Engineer: The target is holo-[acyl-carrier-protein] synthase from an unclassified Mycolicibacterium: MTELVPPPGYRIRTGCDIVAVAEVEQSIARFGDRYLRRVFTPGELSYSDGPDRAARLAARFAAKEAVIKAFAEPSAAFGFFDVEVETVGSVPRLVFRGTAARLAAEQGWVSSSVSLTHAPCHAAAMVAASCVESPRSTNG

The starting nanobody, numbered sequentially along its chain, is: QVQLVESGGALVQPGGSLRLSCAASGFILRTALIRWYRQAPGKEREWVAGMLPNNTGISYEDSVKGRFTISRDDARNTVYLQMNSLKPEDTAVYYCNVALPRNYWGQGTQVTVSS

Analyst: Every structure here, and every gain, loss or lack of change, is a computed estimate rather than a measurement.

Engineer: What does L52S+G57E do in the binder's CDR2?

Analyst: L52 rests against target F96, A104 and A105, while G57 grazes F96. The mutant is predicted to bind much more weakly, with no reliable placement. Serine may give up hydrophobic packing, but glutamate could also be responsible.

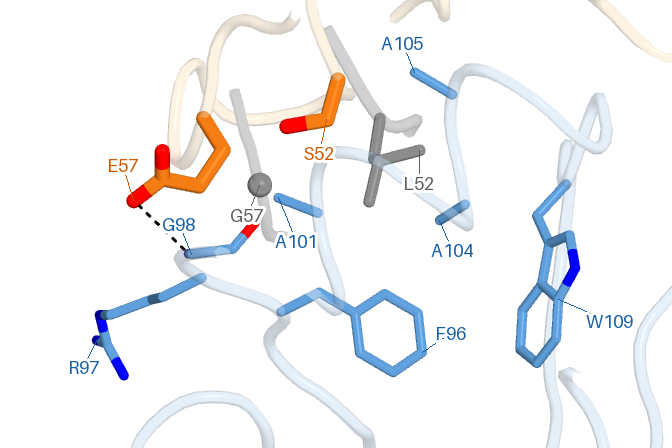
L52S+G57E near target F96, A104 and A105, with old side chains gray, new ones orange and target residues blue. Each close-up shows one of several predicted models, with close polar atoms joined by dashes; the description keeps to bonds found in a majority of the models.

Engineer: And G57V+L100Y?

Analyst: Alongside G57's light touch on F96, CDR3's L100 has no lasting target contact. The calculation strongly disfavors the pair and leaves its position uncertain. Both add bulk, and their effects cannot be separated.

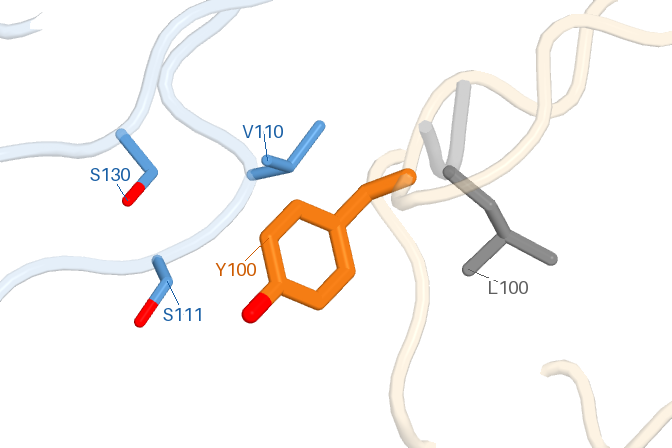
L100Y laid onto the template's pose, near target V110, S111 and S130.

Engineer: What about L33Y+N54K?

Analyst: CDR1's L33 lies against target G108 and V110, and CDR2's N54 forms a backbone hydrogen bond with target R93. The pair is expected to hurt badly, and no clear complex emerges. Tyrosine might crowd its site, or lysine might repel R93.

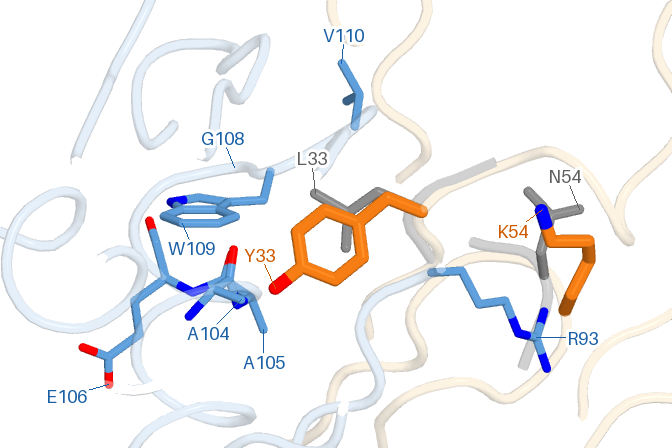
L33Y+N54K laid onto the template's pose, near target R93, G108 and V110.

Engineer: How does L33Y fare alone?

Analyst: It replaces that same leucine over G108 and V110. Predicted binding is far weaker, again without a dependable pose. Tyrosine alone suffices for the loss, probably because its ring cannot fit so close to the target backbone.

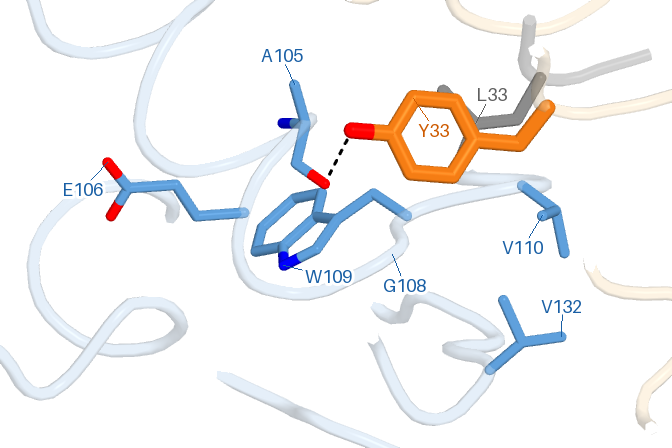
L33Y near target G108, W109 and V110.

Engineer: What happens with G57D?

Analyst: The glycine only skims F96. Aspartate is disfavored by the calculation. The binder adopts a different pose, where D57 forms salt bridges with target R34 and R38. Those charge pairs apparently do not make up for leaving the original arrangement.

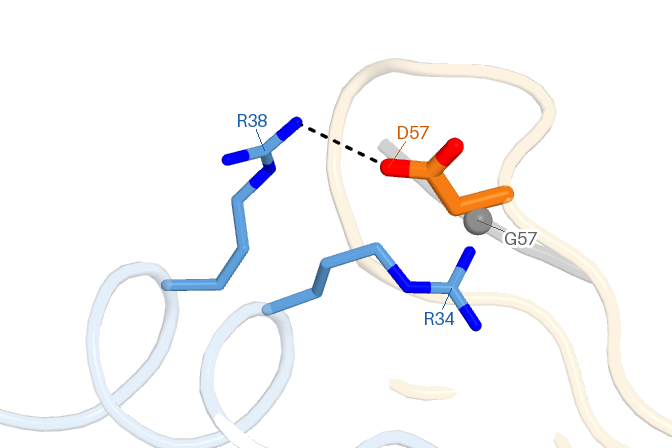
G57D with the old binder laid onto the new pose, near target R34 and R38.

Engineer: And L52V?

Analyst: This shortens the side chain meeting F96, A104 and A105. The mutant is predicted to bind far more weakly and has no trustworthy pose. Being hydrophobic seems insufficient, since valine may not reach across the patch.

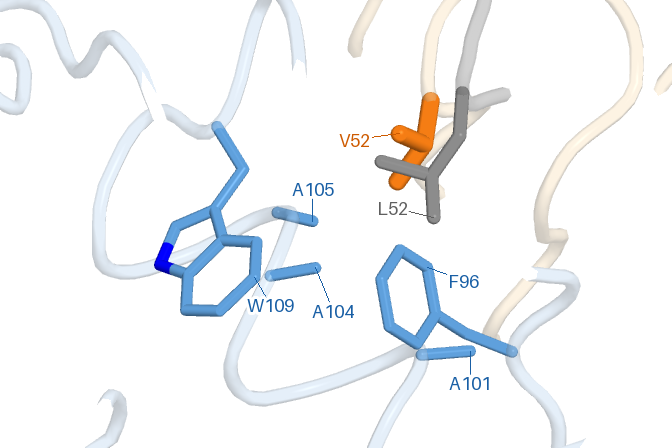
L52V near target F96, A104 and A105.

Engineer: What about T56E+N103L?

Analyst: CDR2's T56 hydrogen-bonds with target F96, backbone to backbone, and CDR3's N103 leans on target P135. The calculation heavily disfavors them together, giving no settled arrangement. Either the added charge or the lost polar amide could matter.

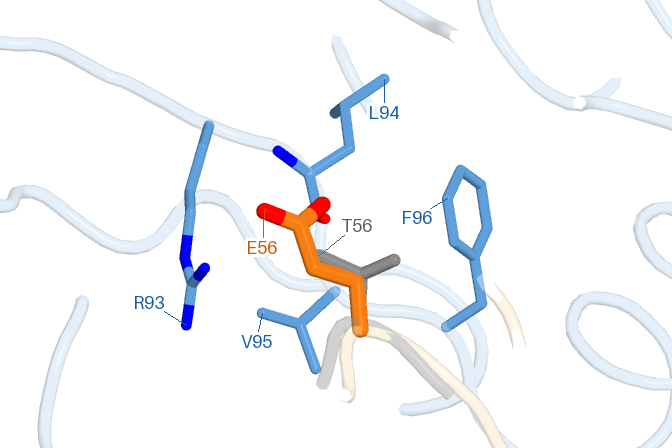
T56E laid onto the template's pose, beside target R93 through F96.

Engineer: How about L52V+N55Q?

Analyst: L52 covers the F96 patch, and CDR2's N55 just brushes target R93. This is expected to hurt severely, with the docking unresolved. Valine already does that alone, so glutamine evidently offers no rescue.

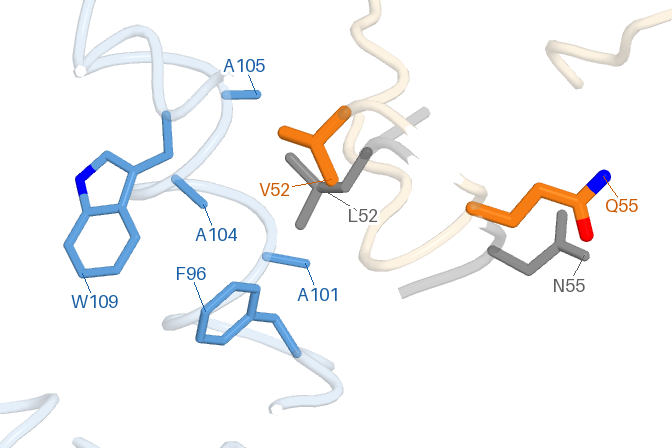
L52V+N55Q, with target F96, A104 and A105 drawn.

Engineer: What does L100F+N103F do?

Analyst: L100 has no stable partner, while N103 touches P135. Much weaker binding is predicted, with no credible pose. The rings may crowd CDR3, though neither is examined alone.

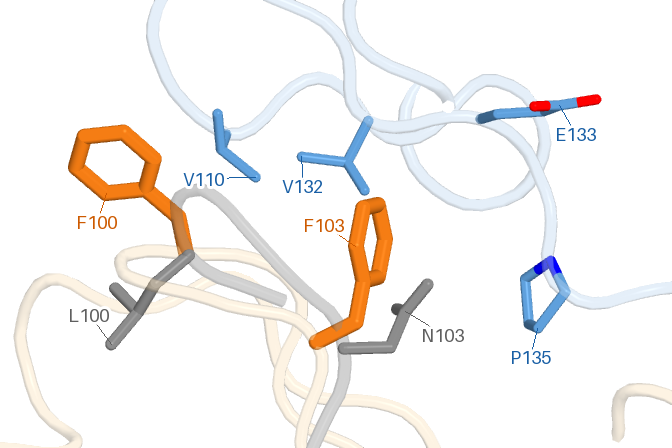
L100F+N103F laid onto the template's pose, near target V110, V132, E133 and P135.

Engineer: And G50H+L52R?

Analyst: CDR2's G50 grazes target A105, which L52 also contacts. The pair is strongly disfavored by the calculation, and its placement is unclear. Histidine may lack room against the helix, and arginine would bring charge into a hydrophobic patch.

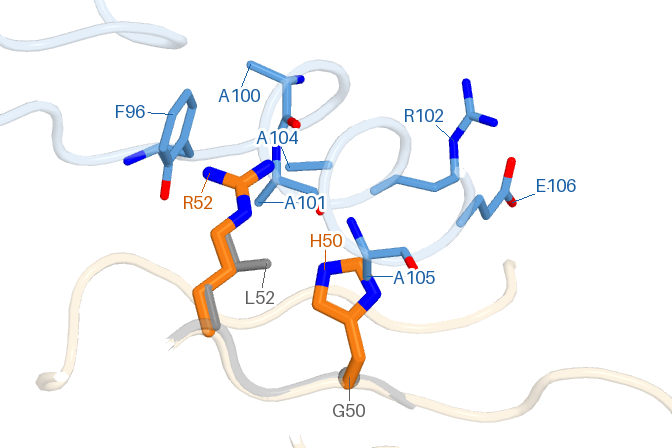
G50H+L52R laid onto the template's pose, near target F96, A101, A104 and A105.

Engineer: What about P53L+S59L in CDR2?

Analyst: P53 sits against target V110. S59 contacts target A101 and R102, hydrogen-bonding to A101's backbone. The mutant is predicted to bind much more weakly, with no convincing complex. Losing either proline's rigidity or serine's hydroxyl could explain it.

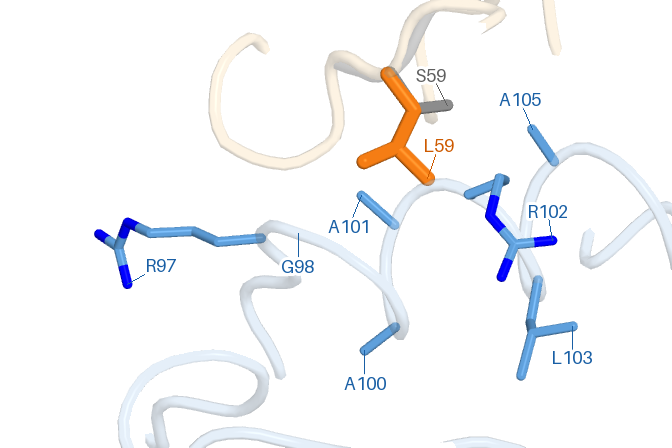
S59L laid onto the template's pose, near target A101, R102 and A105.

Engineer: How does L52Y fare?

Analyst: It enlarges the residue facing F96, A104 and A105. Tyrosine is expected to hurt greatly, and no firm pose results. Since valine also loses, the patch probably needs a close match to leucine's shape.

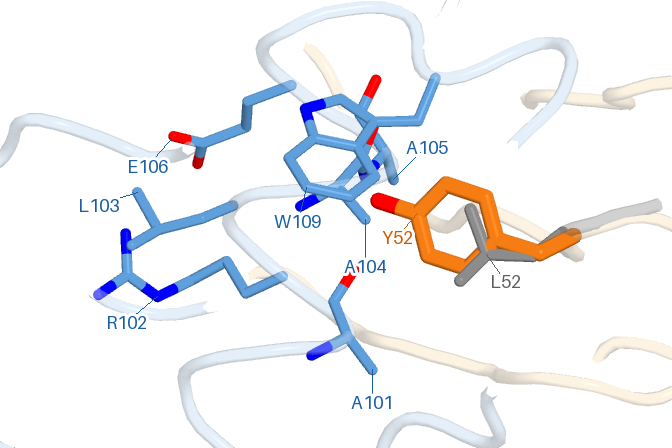
L52Y laid onto the template's pose, near target A104, A105 and W109.

Engineer: And L33K+T56I?

Analyst: L33 covers G108 and V110, and T56 pairs with F96's backbone. Predicted binding is far weaker, with no assured placement. Lysine may be awkward to bury, or isoleucine too bulky beside the target strand.

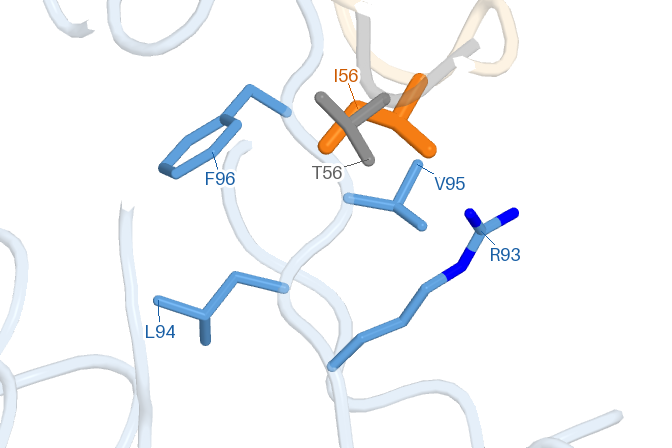
T56I laid onto the template's pose, beside target R93 through F96.

Engineer: What about P53L+T56I?

Analyst: These replace the proline on V110 and the threonine at F96. The calculation strongly disfavors the combination and cannot place it reliably. Each substitution appears in another losing pair, but neither is isolated.

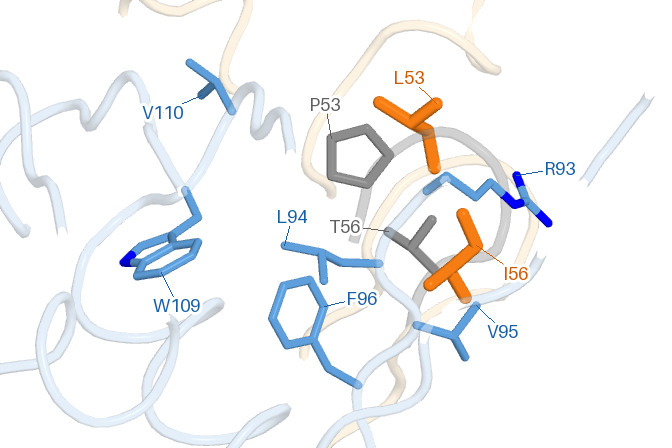
P53L+T56I laid onto the template's pose, near target V95, F96 and V110.

Engineer: What does T56S do?

Analyst: It removes a methyl group from the residue bonded to F96's backbone. The mutant is predicted to bind more tightly and becomes the template. S56 keeps the same hydrogen bond, so the contacts do not explain the gain. A smaller, unbranched side chain may fit more easily beside the strand.

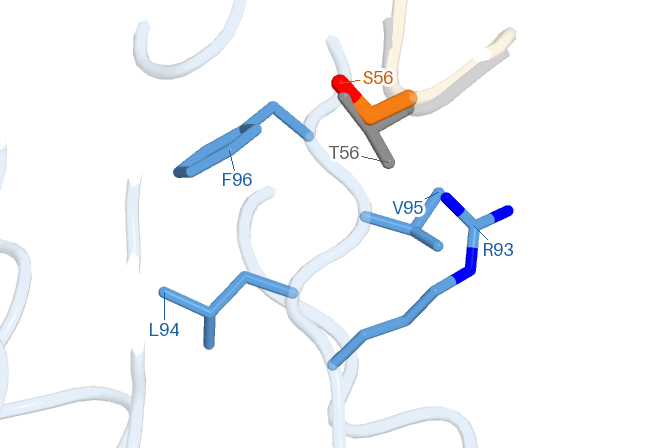
T56S beside target R93, L94, V95 and F96.

Engineer: On that template, what about I28T+N55D?

Analyst: CDR1's I28 makes no persistent target contact, and N55 brushes R93. The pair is expected to help, and both join S56 in the template. T28 stays clear, D55 still only skims R93, and framework W47 gains contact with target E106. Aspartate might complement R93's charge, but no salt bridge appears and neither substitution can claim the credit.

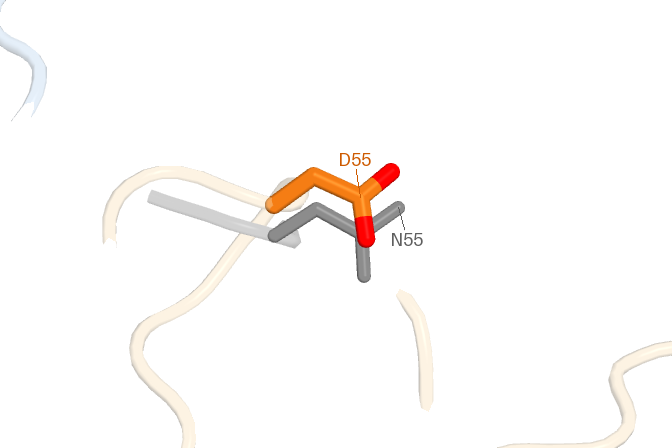
N55D, with no target residue close enough to be drawn.

Engineer: And P53I?

Analyst: P53 is the proline resting on V110. Isoleucine is predicted to bind much more weakly, leaving the pose in doubt, so proline stays. Together with the losing P53L pairs, this suggests that proline's compact ring or its restraint on CDR2 matters.

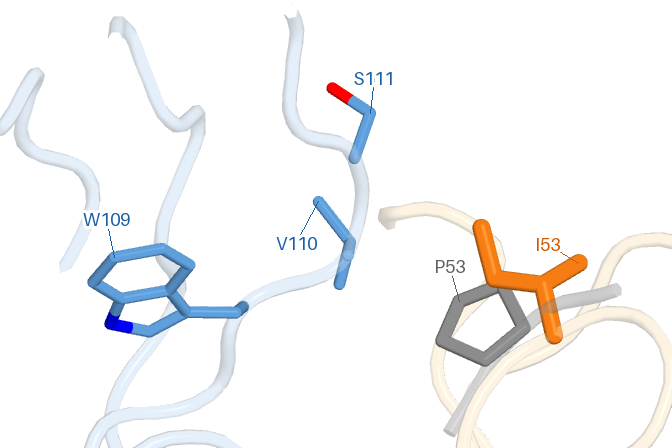
P53I laid onto the template's pose, near target W109, V110 and S111.

Engineer: What about L100M+P101S in CDR3?

Analyst: L100 lacks a consistent contact, while P101 grazes target Y10, V110 and V132. The pair is favored by the calculation and is carried forward. M100 lightly touches V110 and V132, and S101 brushes target P7 and V132. Added flexibility may let the loop settle, but such faint contacts explain little, and the substitutions cannot be judged separately.

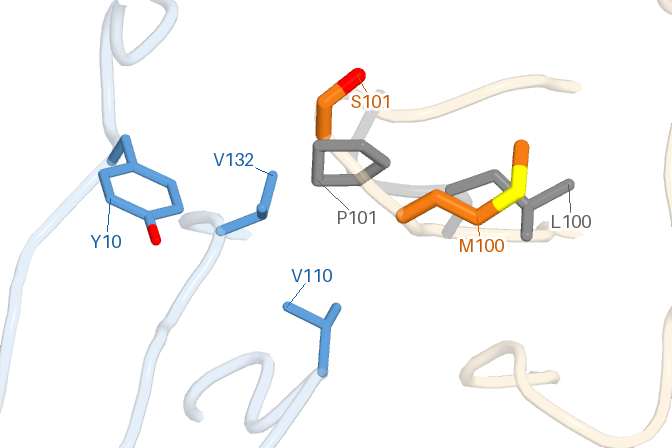
L100M+P101S near target Y10, V110 and V132.

Engineer: Which design is best overall?

Analyst: The one carrying I28T+N55D+T56S+L100M+P101S, which is predicted to bind much more tightly than the start, with a confidently modelled interface. Its sequence is: QVQLVESGGALVQPGGSLRLSCAASGFTLRTALIRWYRQAPGKEREWVAGMLPNDSGISYEDSVKGRFTISRDDARNTVYLQMNSLKPEDTAVYYCNVAMSRNYWGQGTQVTVSS

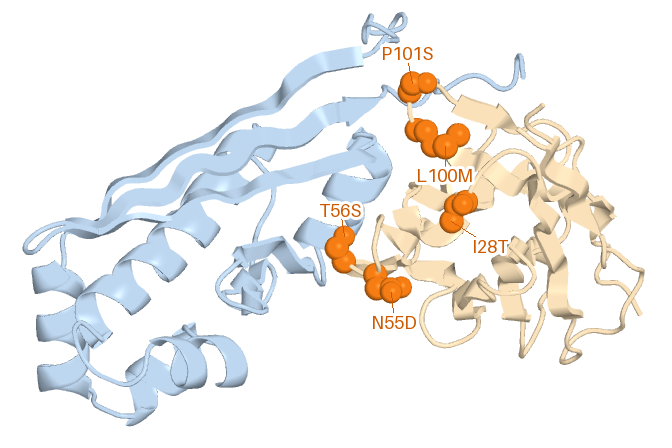
The whole final complex, with the target pale blue, the binder pale orange and side chains that differ from the start as orange spheres.

Engineer: What does this target want from a binder?

Analyst: The predictions favor closely fitted, medium-sized hydrophobic side chains at the center: binder L52 against target F96, A104 and A105, L33 over G108 and V110, and P53 on V110. Along the target strand, binder N54 and S56 make backbone hydrogen bonds with R93 and F96, and serine is preferred to threonine at 56.

In the final model, binder R35, S59 and N103 hydrogen-bond to the backbone of target A105, A101 and E133, respectively, which suggests keeping them polar. Framework W47 lies against target R102 and A105, and framework W105 against P135. At the binder's margins, T28 with D55 and M100 with S101 are favored as pairs.

The predictions argue against valine or tyrosine at binder position 52, tyrosine at 33, isoleucine at 53 and aspartate at 57. Aromatics in CDR3 and larger residues at 50, 56 or 59 also look risky, though that evidence comes only from paired substitutions.